An acidic protein surface poses a chemical problem: its carboxylates are well solvated, and a binder that covers them must replace the water they lose. This site on acyl carrier protein from Pseudomonas combined several such groups with exposed hydrophobic side chains and an arginine, mostly on helices.

Target sequence: MADPHSEMVIRCIVERLGLDRPPPVETRLIDLGMDSLDIVELLEDINKETGETISVKAISEGTTVSQLTALTRVQ

Starting nanobody (VHH): DVQLVESGGGSVQAGGSLRLSCAASGRTSSIKVMAWFRQAPGKEREFVVAILPSLGVTSYADSVKGRFTISVDNAKDTVYLQMNSLKPEDTAVYYCAARETSNRLISAYKYWGLGTQVTVSS

Structure prediction before any mutation:
């Protein structure tokens, strides 16, 4: 059972990359083929939805979909 | 509206270099990402490189990594593509393009130049 925030983050990823299916939540962003530009723009889309300003500096090479979801939820 | 004008195309021998320019004019503050695409005869238009001018963050197609470098002069609203170690397969019309959104699909690019020819002979 996914909450609305997690669904929104996954939607942003799916739409940005043109994926057929949601990735497993433990997938690392770099393993999805995301480069630095992808990550910056993904965060901008997510921050726009949440009203927060999570910095790209909070994202590392090992960051997974589930970790991104937690980081962008803020509280 | 936004207008994009490419320049710097030409003919070179394999192993040579060229530098392309794309000058943007009009409502340039609306541009989020500028990119180069290319199209060889009989082929689909393909992505080459993109830059987010506000932060200098770039994305390169695998086929050009290490050989091509994009840069921006924000004072002139102009991007440059330095093309080194050119190969015959780089022969194409190179198009400057821009998008206002974070959608990276080719269909999201709203503004296009008329293109500049690059020819690399062996």
């Amino acid at each position: 059972m996914a909450d609305p925030h997690s669904e929104m983050v996954i939607r942003c990823i799916v739409e940005r990359l043109g994926l057929d299916r949601p990735p497993p939540v433990e997938t690392r962003l770099i393993d999805l083929g995301m480069d630095s530009l992808d990550i910056v723009e993904l965060l901008e889309d997510i921050n726009k939805e949440t009203g927060e300003t999570i910095s790209v500096k909070a994202i590392s090479e090992g960051t997974t979909v589930s970790q991104l979801t937690a980081l962008t939820r803020v509280q | 509206d936004v207008q994009l004008v490419e320049s710097g195309g030409g003919s070179v021998q394999a192993g040579g270099s060229l530098r392309l320019s794309c000058a943007a004019s009009g409502r340039t503050s609306s541009i989020k990402v500028m990119a180069w695409f290319r199209q060889a005869p009989g082929k689909e238009r393909e992505f080459v490189v993109a830059i987010l001018p506000s932060l200098g963050v770039t994305s390169y197609a695998d086929s050009v990594k290490g050989r091509f470098t994009i840069s921006v002069d924000n004072a002139k609203d102009t991007v440059y593509l330095q093309m080194n170690s050119l190969k015959p397969e780089d022969t194409a019309v190179y198009y400057c393009a821009a998008r206002e959104t974070s959608n990276r699909l080719i269909s999201a690019y709203k503004y296009w130049g008329l293109g500049t020819q690059v020819t690399v002979s062996s």

All structures and effects described here came from computation, not experiment. Numbering is sequential along each chain. Every swap was made in the nanobody, and each variant was compared with the template, the best design up to that point.

## Variant 1: CDR2

The bottom line on Leu55Trp was essentially unchanged predicted binding. Leu55 had only grazed the target's Val40, whereas tryptophan packed against Val40 and Glu44 and hydrogen-bonded to the latter. Nearby contacts were rearranged, with binder Leu52 gaining packing on the target's Glu41 and binder Ser102 losing it. The added contacts brought no net benefit, and the template stayed.

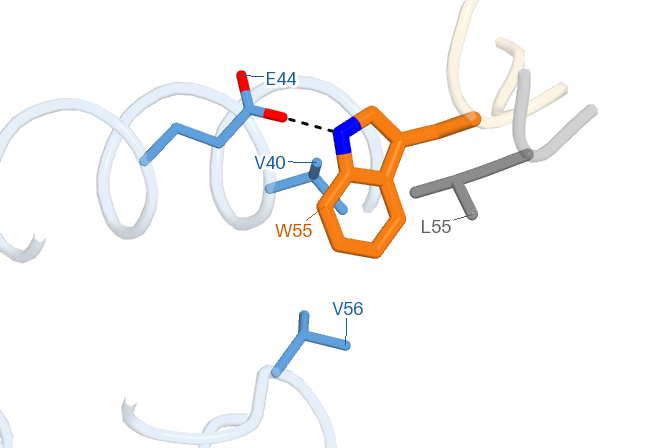
Leu55Trp beside target Val40 and Glu44, with the old side chain gray, the new one orange and target residues blue. Each close-up shows one of several predicted models, with close polar atoms joined by dashes; only those that persist from model to model count as bonds in the text.

## Variant 2: CDR2 and CDR3

The modelled interface of Leu55Trp + Arg99His was worse than the template's. Arg99 had formed a salt bridge with the target's Glu41, and the variant could not be placed reliably. Since Trp55 alone was tolerated, the likelier cause was histidine, which is shorter than arginine and mostly uncharged.

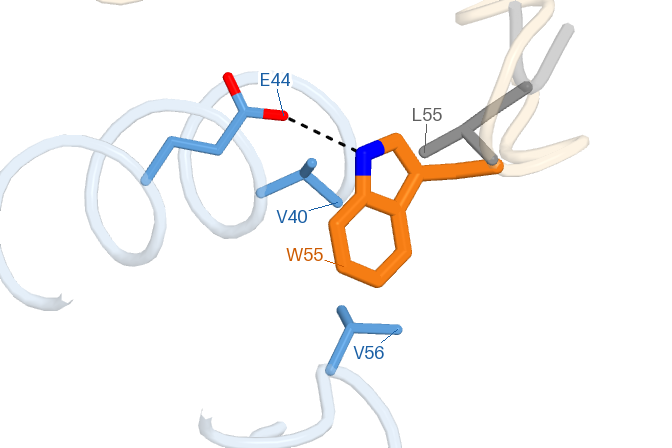
Leu55Trp near target Val40 and Glu44.

## Variant 3: CDR3

Asn103Glu + Arg104Met was expected to weaken binding. Asn103 had made only glancing contact with the target's Arg16, but Arg104 had paired with its Asp38. No dependable pose emerged. Removing a positive charge while adding a negative one plausibly suited this acidic surface poorly, though neither swap was isolated.

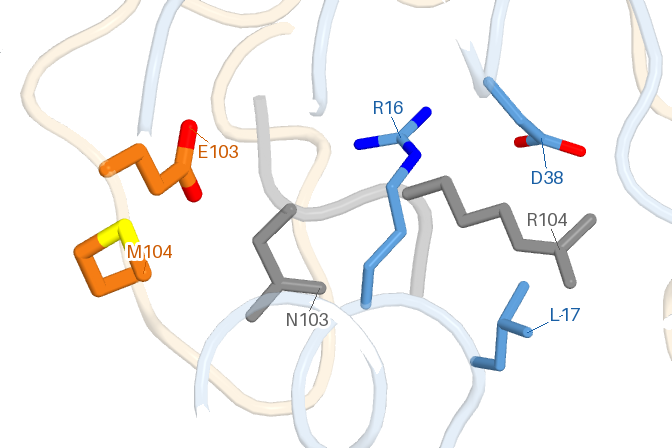
Asn103Glu + Arg104Met laid onto the earlier pose, with target Arg16, Leu17 and Asp38.

## Variant 4: CDR3

Ser102Pro + Asn103Met lowered the predicted affinity. Ser102 had made a backbone hydrogen bond with the target's Arg16, packed against Glu41 and hydrogen-bonded to Asp45. Proline has neither a hydroxyl nor a backbone NH, which might explain the uncertain pose, but methionine could also have contributed.

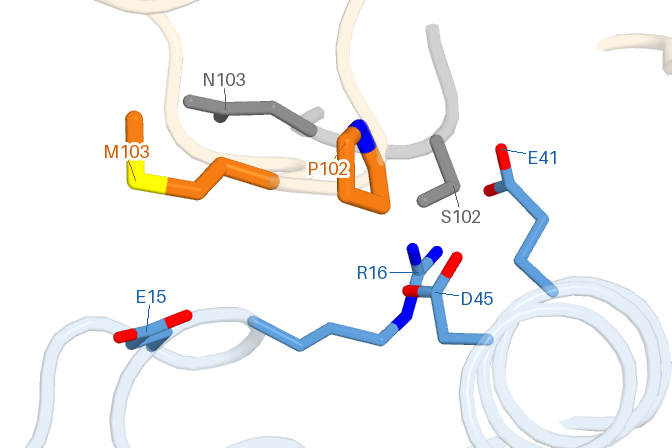
Ser102Pro + Asn103Met near target Glu15, Arg16, Glu41 and Asp45.

## Variant 5: CDR1

For Lys32Arg, the bottom line was improved predicted binding. Both side chains formed salt bridges with the target's Glu41 and Glu44, and lysine also packed on Glu41, so the contacts alone did not explain the gain. Arginine's broad guanidinium group may have engaged the carboxylates with better geometry. This variant became the template.

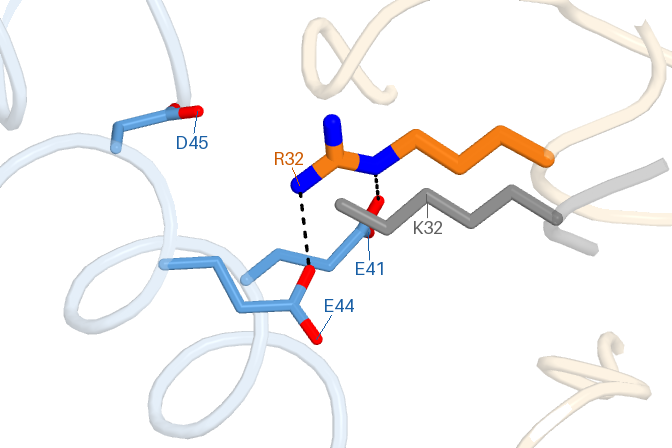
Lys32Arg facing target Glu41, Glu44 and Asp45.

## Variant 6: CDR1

Arg32Tyr gave a poorer computed interface than the template. Arginine had bridged the target's Glu41 and Glu44, while the tyrosine variant had no trustworthy pose. Tyrosine can donate a hydrogen bond, but it offers no positive charge to offset two neighboring acids.

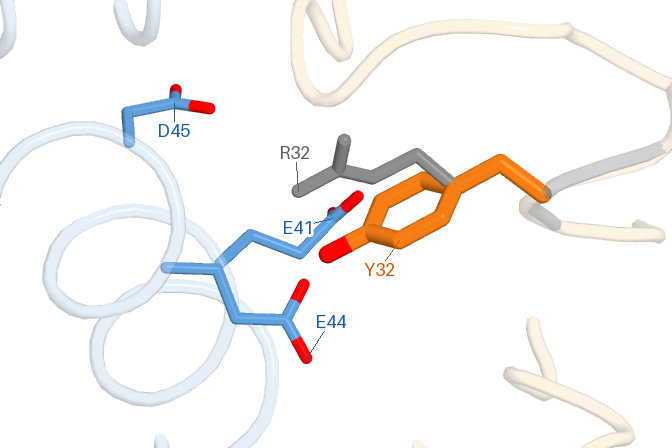
Arg32Tyr laid onto the earlier pose, with target Glu41, Glu44 and Asp45.

## Variant 7: CDR1 and CDR2

Arg32Pro + Ser59Thr was expected to weaken binding greatly. Proline removed the charge behind Arg32's salt bridges and could have distorted the loop. Ser59 had hydrogen-bonded to the target's Asp35 and packed on Leu37, and threonine kept a hydroxyl while adding a methyl group. With the pose unresolved, its share of the loss was unknown.

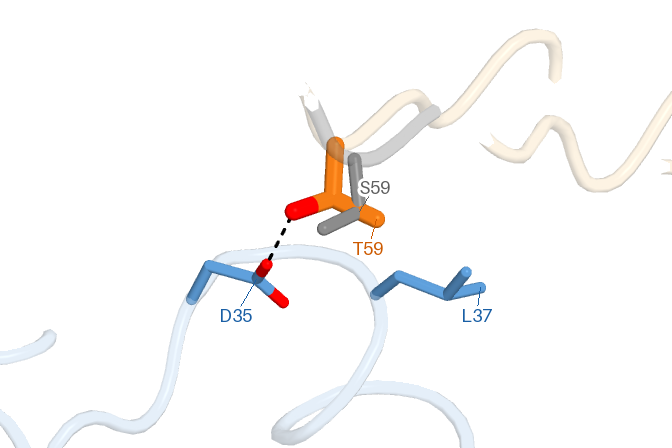
Ser59Thr beside target Asp35 and Leu37.

## Variant 8: CDR2 and CDR3

Val57His + Thr101Ala reduced the predicted affinity. Val57 had rested on the target's Ser36, Leu37 and Val40, whereas Thr101 merely brushed Glu41. The variant's placement was uncertain. A larger, polar imidazole may have fitted this mostly hydrophobic patch badly, although alanine's effect was not separated out.

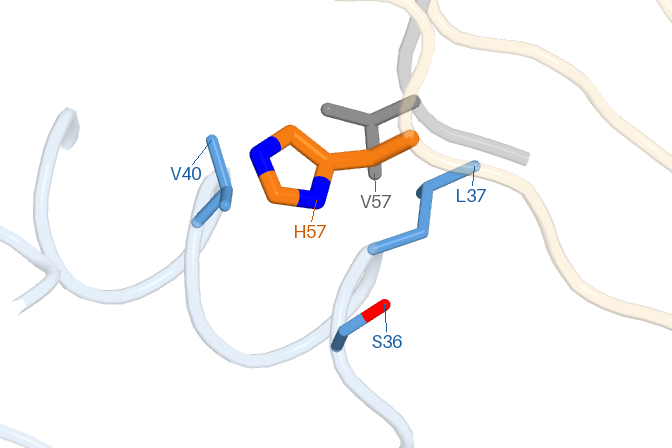
Val57His against target Ser36, Leu37 and Val40.

## Variant 9: CDR1 and CDR3

Arg32Ala + Ser102Phe came down to much poorer predicted binding. The pair removed both the cation serving the target's Glu41 and Glu44 and the hydroxyl serving its Asp45. No reliable pose was found, consistent with nonpolar side chains leaving these acids without partners.

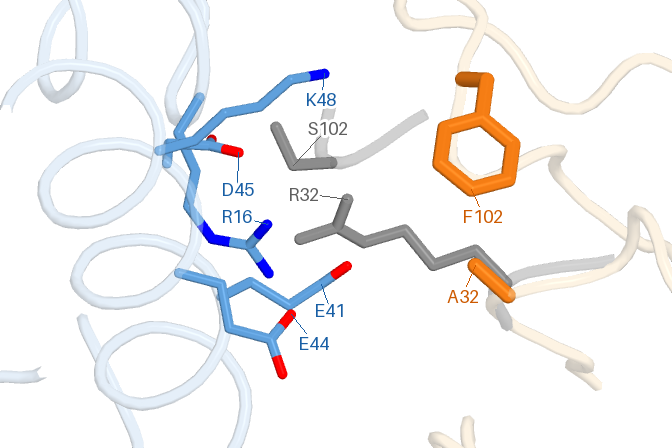
Arg32Ala + Ser102Phe laid onto the earlier pose, with target Arg16, Glu41, Glu44 and Asp45.

## Variant 10: CDR1 and CDR3

The modelled interface of Ile31Leu + Thr101Gly was far better than the template's. Position 31 had no persistent target contact before or after, and position 101 still only skimmed the target's Glu41.

The changes appeared elsewhere. Binder Arg32 gained a hydrogen bond to the backbone of target Glu41, while also approaching the like-charged Arg16. Binder Arg104 gained a backbone-to-backbone hydrogen bond with that same Arg16, and binder Ser102 lost its packing on Glu41. The swaps may have let the loops settle differently, but neither could be credited alone. Both joined Arg32 in the new template.

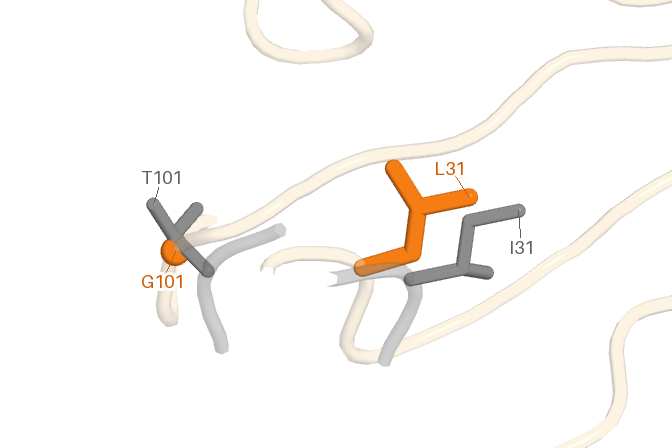
Ile31Leu + Thr101Gly, with no target residue close enough to be drawn.

## Variant 11: CDR3

Arg99Lys + Ser102Lys was expected to weaken binding sharply. Arg99 had paired with the target's Glu41, and Ser102 had hydrogen-bonded to Arg16 and Asp45. Despite its extra positive charge, the variant had no dependable pose. Lysine may have been too long for the serine's place, or a poor geometric substitute for arginine.

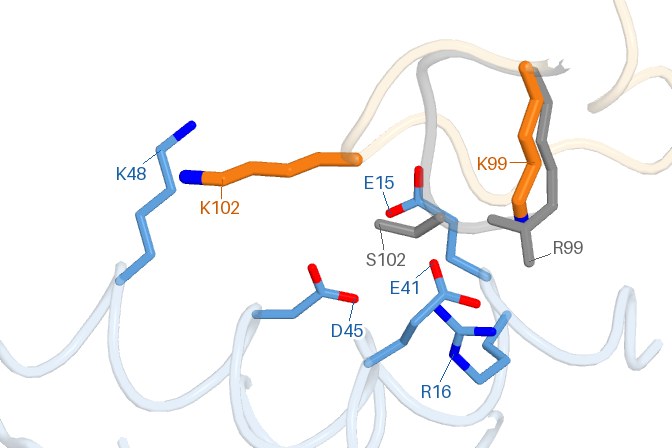
Arg99Lys + Ser102Lys laid onto the earlier pose, with target Arg16, Glu41 and Asp45.

## Variant 12: CDR1

The reversal Arg32Lys lowered the predicted affinity substantially. In this template, arginine formed salt bridges with the target's Glu41, Glu44 and Asp45 and hydrogen-bonded to the Glu41 backbone. Lysine kept the two glutamate bridges and the packing on Glu41, but lost Asp45 and the backbone bond. Because the charge was unchanged, this suggested that arginine's reach and multiple donors mattered.

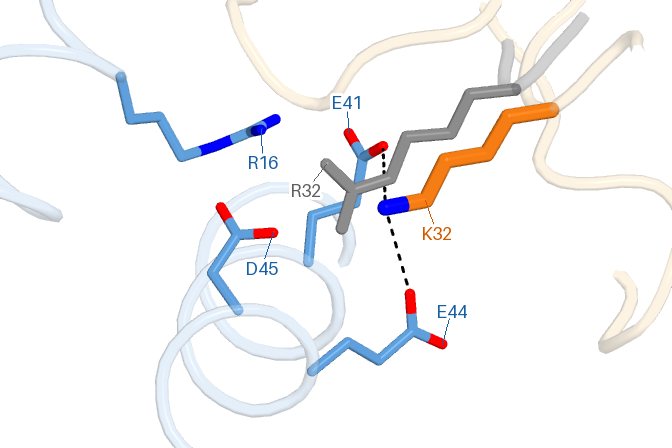
Arg32Lys among target Arg16, Glu41, Glu44 and Asp45.

## Variant 13: CDR3

The upshot of Asn103Ser was about the same predicted binding. Asparagine had lightly touched the target's Glu15, Arg16 and Gly18. Serine grazed only the first two, while binder Leu105 gained packing on Gly18. This peripheral position apparently accepted either small polar residue, and the template kept Asn103.

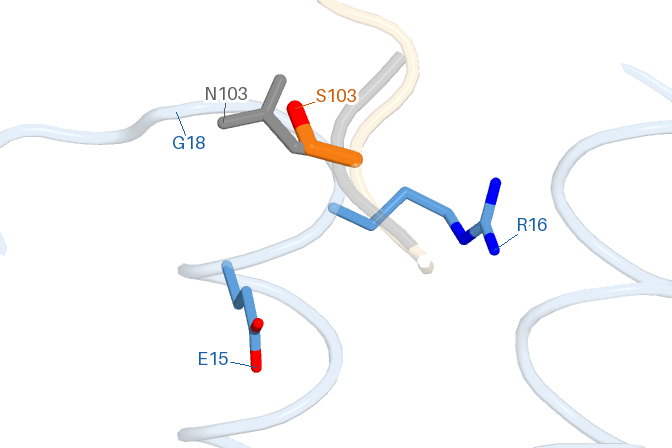
Asn103Ser near target Glu15, Arg16 and Gly18.

## Variant 14: CDR1

Arg32Tyr, this time alongside Leu31 and Gly101, gave a far worse computed interface than the template. Again the pose was uncertain. The penalty exceeded the earlier one, perhaps because arginine now served three target carboxylates and a backbone group, leaving more to lose.

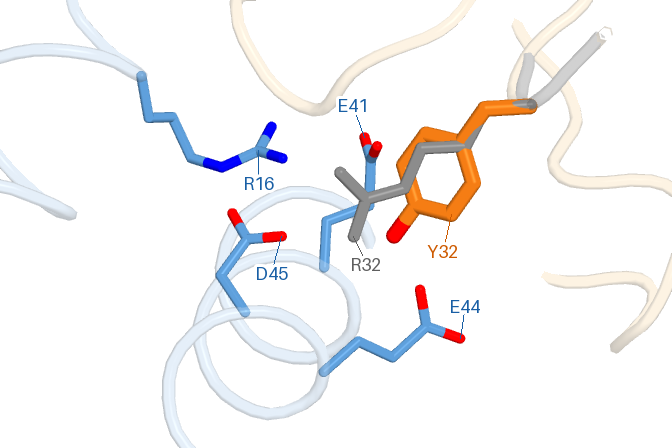
Arg32Tyr laid onto the earlier pose, with target Arg16, Glu41, Glu44 and Asp45.

## Variant 15: CDR2

Ser59Lys was expected to weaken binding considerably. Serine had hydrogen-bonded to the target's Asp35 while lying against Leu37, and the lysine variant could not be positioned with confidence. A cation beside an aspartate looks attractive, but this spot probably lacked room for a long side chain.

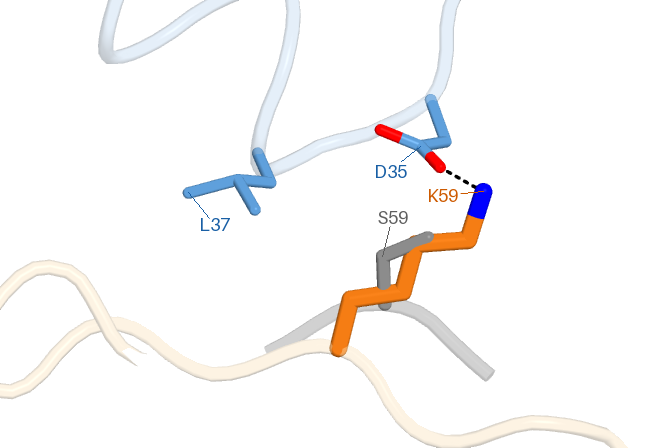
Ser59Lys beside target Asp35 and Leu37.

## Variant 16: CDR3

Ser102Thr + Arg104Gly caused a large drop in predicted affinity. Threonine preserved serine's hydrogen bonds to the target's Arg16 and Asp45 and added packing on Glu41. Arg104 had formed a salt bridge with the target's Asp38, packed on Leu17 and Asp38, and hydrogen-bonded to the backbones of Arg16 and Gly33. Glycine retained no lasting contact.

The pose shifted, and binder Arg32 lost its packing and backbone bond at target Glu41. Losing Arg104 was the likelier cause, although the swaps were not tested separately.

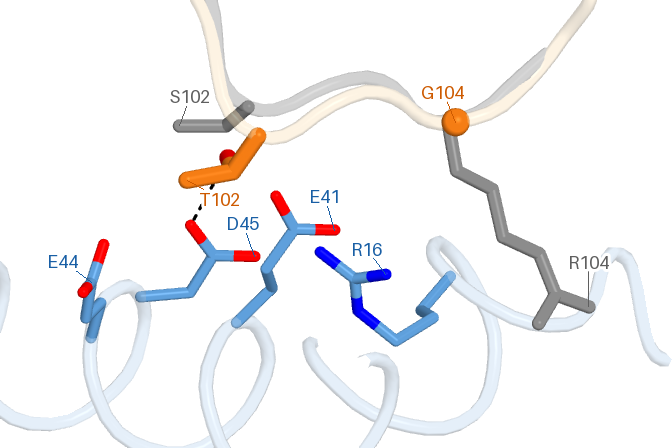
Ser102Thr + Arg104Gly with the old binder laid onto the new pose, near target Arg16, Glu41, Glu44 and Asp45.

## What the target wanted

The best design was variant 10, carrying Ile31Leu + Lys32Arg + Thr101Gly. It had a confidently modelled interface and was predicted to bind far better than the starting nanobody.

Final sequence: DVQLVESGGGSVQAGGSLRLSCAASGRTSSLRVMAWFRQAPGKEREFVVAILPSLGVTSYADSVKGRFTISVDNAKDTVYLQMNSLKPEDTAVYYCAAREGSNRLISAYKYWGLGTQVTVSS

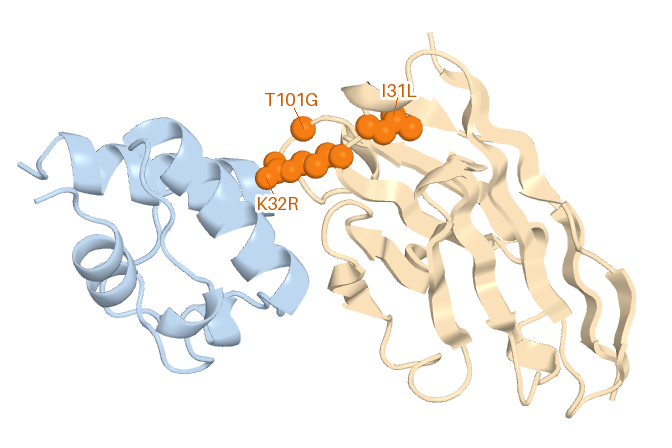
The final complex, with the target pale blue, the binder pale orange and the side chains that differ from the start as orange spheres.

The predictions favored three binder arginines facing the target's acids: Arg32 at Glu41, Glu44 and Asp45, Arg99 at Glu41, and Arg104 at Asp38. The evidence was strongest for position 32, where even lysine fell short. The other two were replaced only in paired swaps.

Around these, the favored design used small hydroxyl side chains, Ser59 for the target's Asp35 and Ser102 for its Asp45. Aliphatic Leu52 and Val57 covered the target's Leu37, with Val57 also reaching Val40. Leu31 and Gly101 were favored as a pair, apparently acting indirectly, while positions 55 and 103 each tolerated a swap without gain.

The predictions argued against giving up the arginines, putting long or bulky side chains in place of the two serines, and probably adding polar bulk over the hydrophobic patch. Positive charge appeared useful only where the side chain also fitted.